# Reading a minibinder interface on a TipAS domain protein

The target is a TipAS antibiotic-recognition domain-containing protein from *Phytohabitans houttuyneae*, or possibly one domain of it. The binder is a 78-residue minibinder.

Target sequence: MLEVDEWWAGLTEAERELALRHRDDDPLHAEVVRQLYTPGAMWGEPARNGRGVDRWHWAPEVRDFLAGGCE

Starting binder sequence: SYYAFEFKNGAKIVLDENGTVVVMDPNDKFYMFDLSKEILKELLKNRKKMRARLVKVVKREFPDEPDLQETFKDYPNQ

Predicted starting complex, target first:
């Protein structure tokens, strides 16, 4: 299970800025996923043919954290 | 817990404790698959060889993906 506070604390300042800049994205931009992917922080929808990932999304608890719980 | 392997060409492979593998190629293409429990157990037995073995597993999983095959075509020897 992801501990959102620990995930956040483990990010660099640049990574935190990136997460906040993209907190409302749905789906997530590929650059955001590449830089911030941690199991449990994001989830990916499988492509229809099963070979890749079509869309990435913030985990609900991370989305809630970025929306206003990070004070 | 998870393992993350970064490669000089910008590729990245992440393996989680449940055997889910996410592969990020240098051009921001993403691939995902689950390892069998047998393969996961074998990988965990020898963490020193895990990177190389995981690359082989990834290449075997996606034999018809030329970008992925090219990404991992060489093995660093220096």
């Amino acid at each position: 299970m992801l501990e959102v506070d620990e995930w956040w604390a483990g990010l660099t300042e640049a990574e935190r800025e990136l997460a906040l800049r993209h907190r409302d994205d749905d789906p997530l931009h590929a650059e955001v996923v590449r830089q911030l992917y941690t199991p449990g922080a994001m989830w990916g929808e499988p492509a229809r043919n099963g070979r890749g990932v079509d869309r990435w999304h913030w985990a609900p608890e991370v989305r809630d954290f970025l929306a206003g719980g990070c004070e | 817990s998870y393992y993350a392997f970064e490669f000089k060409n910008g590729a990245k492979i992440v393996l989680d404790e449940n055997g889910t593998v996410v592969v990020m190629d240098p051009n921001d293409k993403f691939y995902m698959f689950d390892l069998s429990k047998e393969i996961l157990k074998e990988l965990l037995k020898n963490r020193k060889k895990m990177r190389a073995r995981l690359v082989k597993v990834v290449k075997r999983e996606f034999p018809d993906e030329p970008d992925l095959q090219e990404t991992f075509k060489d093995y660093p020897n220096q």

The site includes the target's helical residues Ala30, Val33 and Arg34, loop residues Tyr37 to Pro39 and Arg51 to Val53, and strand residues Gly44 and Trp56. The starting binder meets it mainly through its strands.

All structures and outcomes here are computed by a model, not measured in an experiment. Each step makes one or more replacements in the parent, the best design so far, and is judged against it.

## 1. Methionine 24 and glutamate 65

Does changing methionine 24 to tryptophan and glutamate 65 to methionine help or hurt?

Prediction: It hurts badly. In the parent, Met24 rests against target Arg34 and Tyr37, while Glu65 grazes target Arg51. The variant cannot be placed reliably on the target. Tryptophan may be too bulky for the space that flexible methionine fills, but either replacement could be responsible.

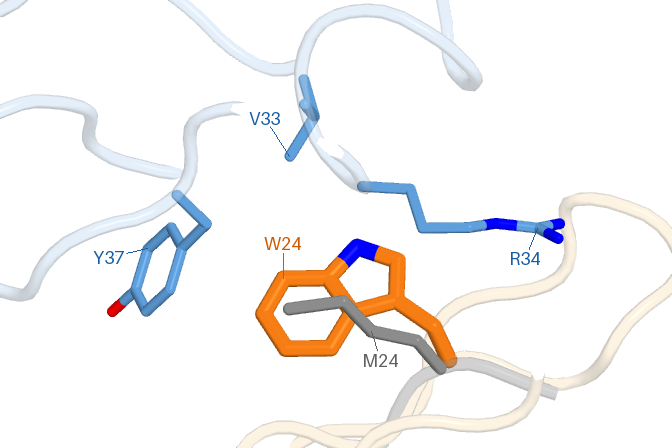
Methionine 24 (old side chain, gray) to tryptophan (new, orange), with target Val33, Arg34 and Tyr37 in blue. These views use one predicted model apiece and draw its polar contacts as dashes; some don't hold up in repeat predictions, and the text doesn't count them.

## 2. Glutamate 61

Is glutamate 61 to glutamine a gain or a loss for binding?

Prediction: Seemingly neither, so the parent stays. Glu61, on the binder's second helix, only brushes target Arg51, and glutamine makes no lasting contact. The charge appears to contribute little in this parent.

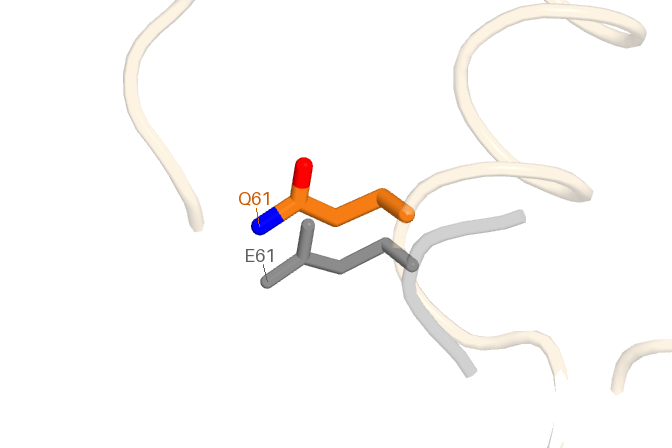
Glutamate 61 to glutamine, with no target residue near enough to draw.

## 3. Methionine 32

Is methionine 32 to glutamate enhancing, neutral or detrimental for affinity?

Prediction: Enhancing, and the variant becomes the parent. Met32, on the binder's fourth strand, packs against target Val53, whereas glutamate only skims target Gly44 and Val53. A polar group may suit this spot, though the lighter contacts do not explain the gain.

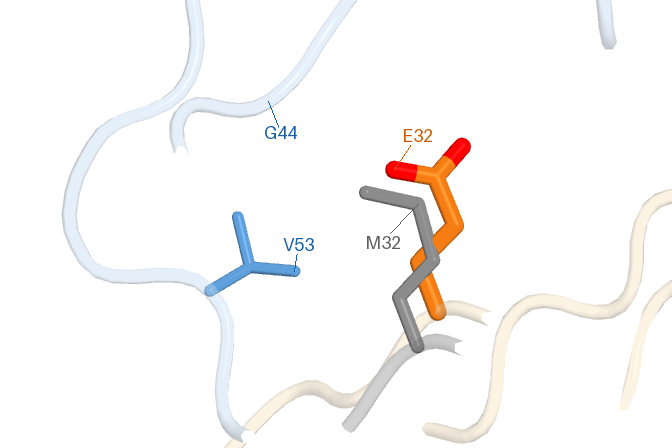
Methionine 32 to glutamate, beside target Gly44 and Val53.

## 4. Tyrosine 2 and glutamate 61

Would tyrosine 2 to tryptophan, with glutamate 61 to proline, mature affinity?

Prediction: No, modelled affinity erodes. Tryptophan lies against target Thr38 and Pro39, as tyrosine does. In the current parent, Glu61 makes a salt bridge and a backbone hydrogen bond with target Arg51, and proline keeps neither. Proline can also distort a helix, making it a plausible cause, but the replacements are not tested separately.

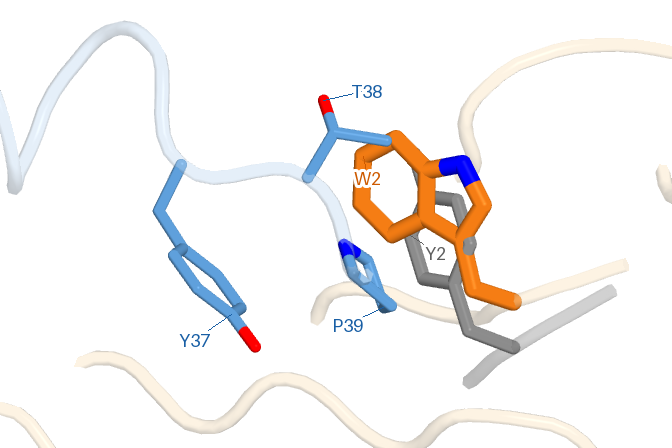
Tyrosine 2 to tryptophan, beside target Tyr37, Thr38 and Pro39.

## 5. Methionine 24

How does predicted affinity respond to changing methionine 24 to glutamate?

Prediction: It falls steeply. The binder's Met24 sits against target Arg34 and Tyr37, and with glutamate no dependable complex emerges. Although a nearby arginine might seem to invite an acid, this position probably needs nonpolar packing against the arginine's carbon chain and the tyrosine ring.

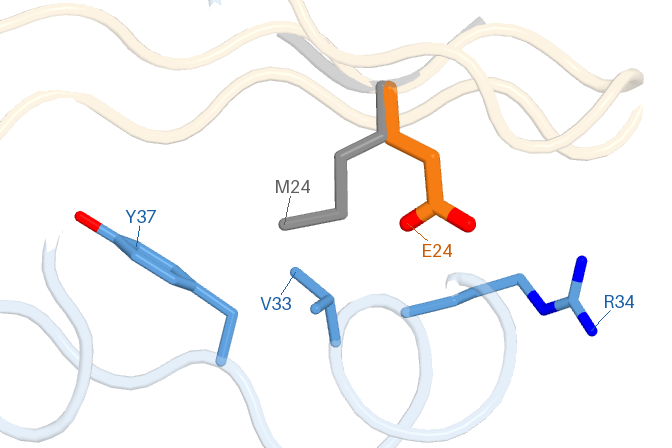
Methionine 24 to glutamate, with target Val33, Arg34 and Tyr37.

## 6. Isoleucine 13 and tyrosine 75

Should isoleucine 13 to leucine, with tyrosine 75 to valine, be avoided?

Prediction: No, the pair boosts computed binding, and both are carried forward. Neither position holds a contact with the target before or after, but the binder's Phe30 gains packing against target Arg34. The benefit may come indirectly through the binder's fold, and cannot be assigned to either replacement.

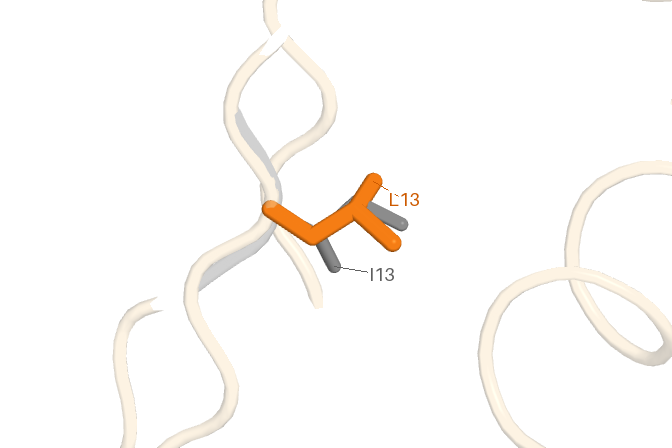
Isoleucine 13 to leucine, with no target residue within drawing range.

## 7. Glutamate 61

Does glutamate 61 to aspartate help or hurt?

Prediction: It hurts. Aspartate keeps the backbone hydrogen bond to target Arg51 but loses the salt bridge, probably because its side chain is shorter. This fits the neutral result of step 2, where the parent has no such bridge to lose.

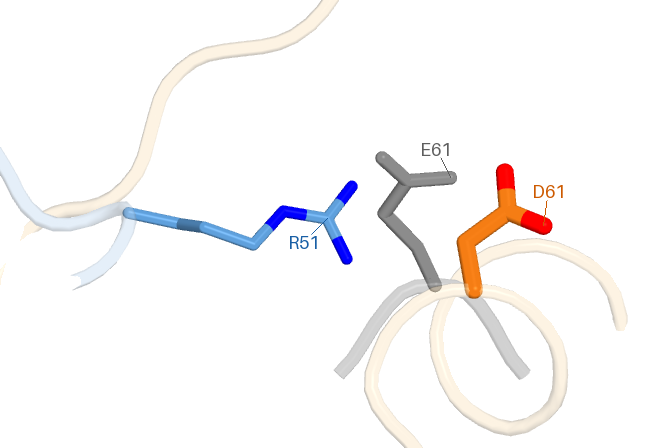
Glutamate 61 to aspartate, beside target Arg51.

## 8. Phenylalanine 62

Does binding gain or lose from phenylalanine 62 to serine?

Prediction: Seemingly a large loss. Phe62, in a binder loop, leans on target Arg51, while serine makes no stable contact. The binder's Glu61 also loses its bonds to that arginine, and new packing between binder Arg60 and target Glu3 does not compensate. The ring may hold the arginine in place for its neighbour.

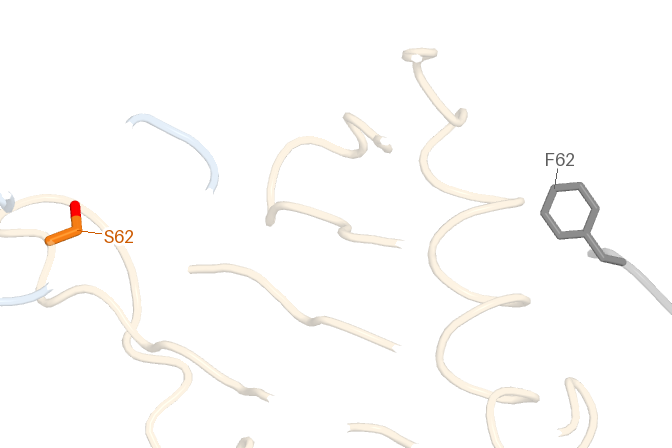
Phenylalanine 62 to serine, with the old binder laid onto the new pose and no target residue close enough to show.

## 9. Phenylalanine 30 and glutamate 32

Is phenylalanine 30 to proline, with glutamate 32 to alanine, enhancing, neutral or detrimental?

Prediction: Strongly detrimental. The parent's Phe30 nestles among target Ala30, Val33, Arg34 and Trp56 and shares a backbone hydrogen bond with target Val53, while its Glu32 makes only glancing contact. The variant finds no convincing placement. Proline lacks both an aromatic ring and a backbone NH, a likely explanation, although alanine may contribute.

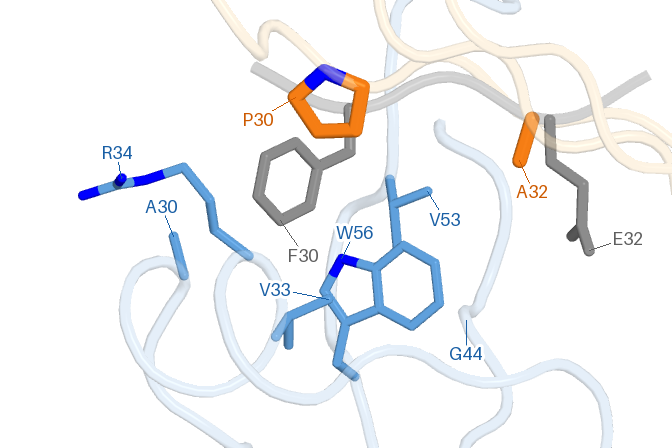
Phenylalanine 30 to proline and glutamate 32 to alanine, with target Ala30, Val33, Arg34, Gly44, Val53 and Trp56.

## 10. Tyrosine 2

Would tyrosine 2 to glutamate count as an affinity-maturing change?

Prediction: No, expected affinity declines. Tyr2, on the binder's first strand, covers target Thr38 and Pro39, while glutamate reaches only Pro39. A broad ring probably fits this target loop better than a narrow polar chain.

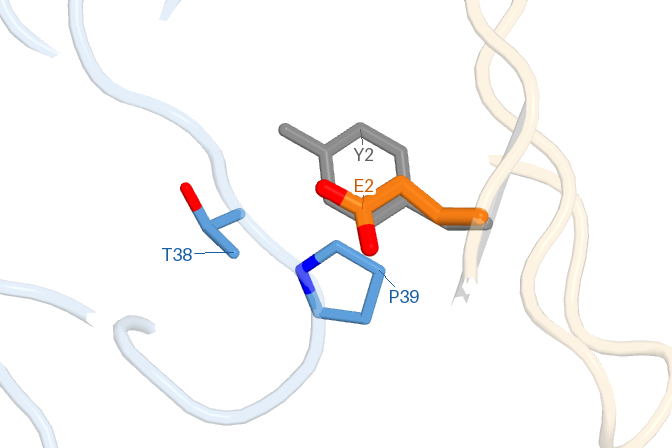
Tyrosine 2 to glutamate, beside target Thr38 and Pro39.

## 11. Aspartate 25

What does aspartate 25 to leucine do to predicted affinity?

Prediction: It rises, and this variant becomes the parent. Binder position 25 hydrogen-bonds to target Arg34 through its backbone, so the bond survives the change of side chain. Elsewhere, binder Lys12 loses a hydrogen bond to that arginine's backbone. These contacts leave the improvement unexplained.

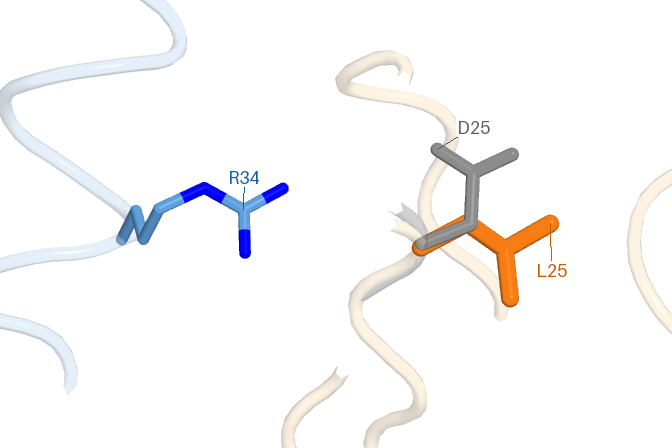
Aspartate 25 to leucine, beside target Arg34.

## 12. Aspartate 28 and glutamate 32

Should aspartate 28 to asparagine, with glutamate 32 to arginine, be avoided?

Prediction: Yes, modelled binding drops sharply. Asparagine still meets target Ala30, but the salt bridge with target Arg34 becomes a hydrogen bond. The binder's new Arg32 packs against target Val53 and bonds to the backbone of target Gly44, so added contacts do not guarantee a gain. Both replacements remove negative charge at an arginine-bearing site, and either could be costly.

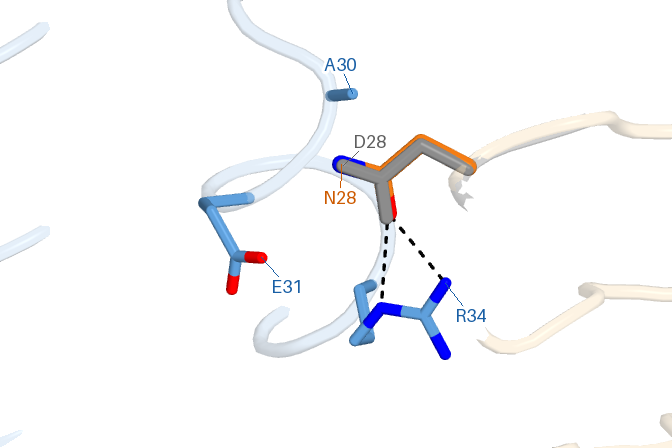
Aspartate 28 to asparagine, with target Ala30, Glu31 and Arg34.

## 13. Tyrosine 31

Does tyrosine 31 to glutamate help or hurt?

Prediction: It hurts. The binder's Tyr31 lies against target Arg51 and Gly52. Glutamate trades that packing for a hydrogen bond to the glycine's backbone, and binder Phe62 also loses its hold on the arginine. The aromatic rings appear to work together on this loop.

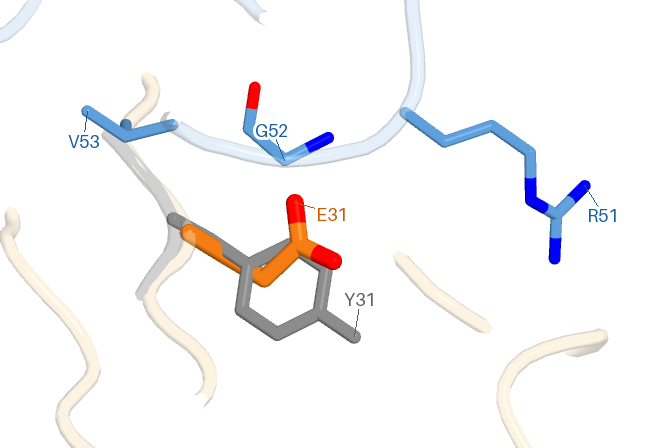
Tyrosine 31 to glutamate, with target Arg51, Gly52 and Val53.

## 14. Tyrosine 2

Is tyrosine 2 to glutamine a gain or a loss for binding?

Prediction: Seemingly a heavy loss. Like glutamate in step 10, glutamine keeps contact with target Pro39 and gives up target Thr38. Since an uncharged replacement also fares poorly, the missing ring is a likelier explanation than charge.

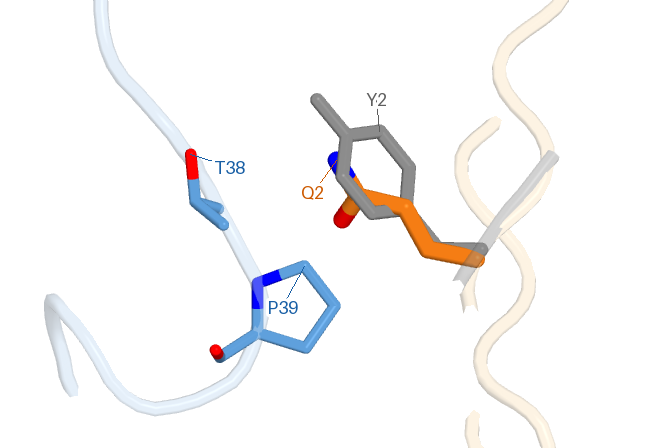
Tyrosine 2 to glutamine, beside target Thr38 and Pro39.

## 15. Glycine 10 and lysine 12

Is glycine 10 to aspartate, with lysine 12 to leucine, enhancing, neutral or detrimental?

Prediction: Severely detrimental. In the parent, the Gly10 backbone hydrogen-bonds to target Arg34, which Lys12 lightly touches. The variant has no trustworthy bound arrangement. Adding a side chain at position 10 might crowd that bond or strain the backbone, but the lysine's removal may matter too.

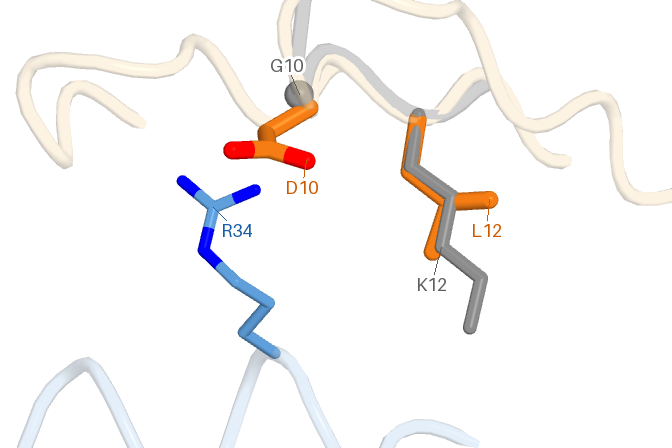
Glycine 10 to aspartate and lysine 12 to leucine near target Arg34, with the variant laid onto the parent's pose.

## 16. Phenylalanine 30

Would phenylalanine 30 to leucine mature affinity?

Prediction: No, computed affinity erodes greatly. The binder's Phe30 fits against target Ala30, Val33 and Trp56, with its backbone paired to target Val53. With leucine, the model cannot settle on a complex. Hydrophobicity alone seems insufficient, and the ring's size and flat shape probably matter.

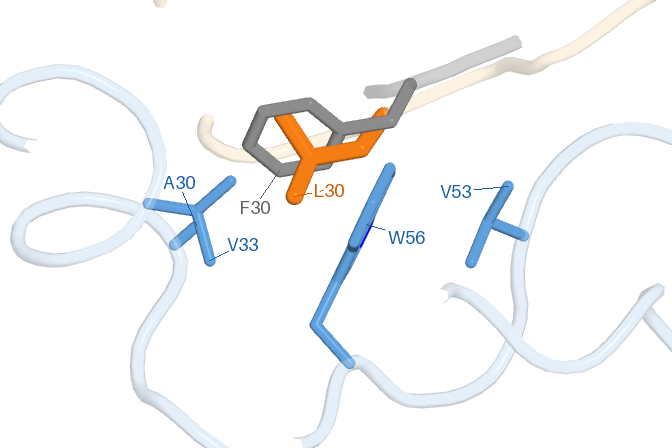
Phenylalanine 30 to leucine, with target Ala30, Val33, Val53 and Trp56.

## 17. Methionine 24

How does predicted affinity change with methionine 24 to aspartate?

Prediction: It falls a long way. Methionine's packing against target Arg34 and Tyr37 gives way to an uncertain placement of the whole binder. Short, charged aspartate presumably cannot supply the nonpolar surface used here.

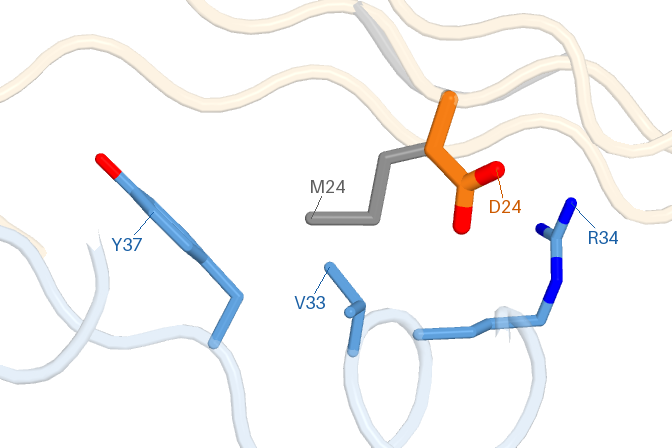
Methionine 24 to aspartate near target Val33, Arg34 and Tyr37, with the variant laid onto the parent's pose.

## 18. Methionine 24

Should methionine 24 to glutamate be avoided in the current parent?

Prediction: Yes, expected binding drops drastically. As in step 5, replacing the methionine that lies on target Arg34 and Tyr37 leaves no reliable complex. The replacements adopted since then do not make an acid tolerable here.

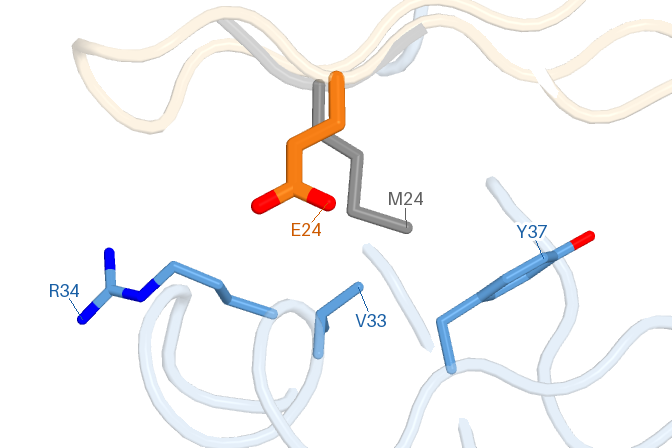
Methionine 24 to glutamate, beside target Val33, Arg34 and Tyr37.

## The resulting design

The best design comes from step 11 and is predicted to be far better than the start, with a confidently modelled interface. It carries isoleucine 13 to leucine, aspartate 25 to leucine, methionine 32 to glutamate and tyrosine 75 to valine.

Final binder sequence: SYYAFEFKNGAKLVLDENGTVVVMLPNDKFYEFDLSKEILKELLKNRKKMRARLVKVVKREFPDEPDLQETFKDVPNQ

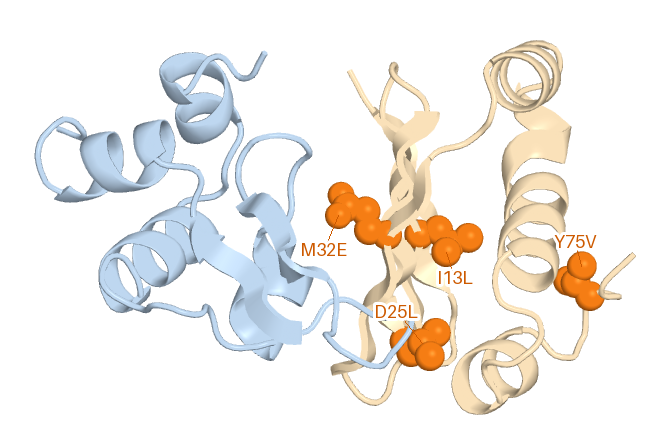
The whole final complex, with the target pale blue, the binder pale orange and side chains that differ from the start as orange spheres.

## What this target wants from a binder

The predictions favor an aromatic ring at binder position 30, against target Ala30, Val33 and Trp56, and a flexible nonpolar methionine at position 24, against target Arg34 and Tyr37. They also favor rings on the target's loops: binder Tyr2 on Thr38 and Pro39, and binder Tyr31 and Phe62 on Arg51. The binder's Val14, Asp16 and Val22 add packing but remain untested.

Around target Arg34, the favored design keeps backbone hydrogen bonds from Gly10 and Leu25 and a salt bridge from Asp28, although positions 10 and 28 are changed only in paired replacements. Glutamate is preferred to methionine at binder position 32 and to aspartate at 61, yet neither position is a firm contact in the final model.

The predicted gains come from side chains with little or no direct contact in the improved designs, so such positions are worth exploring. The predictions argue against acids at binder position 24, polar substitutes for the rings at 2, 31 and 62, and even a nonpolar leucine in place of Phe30.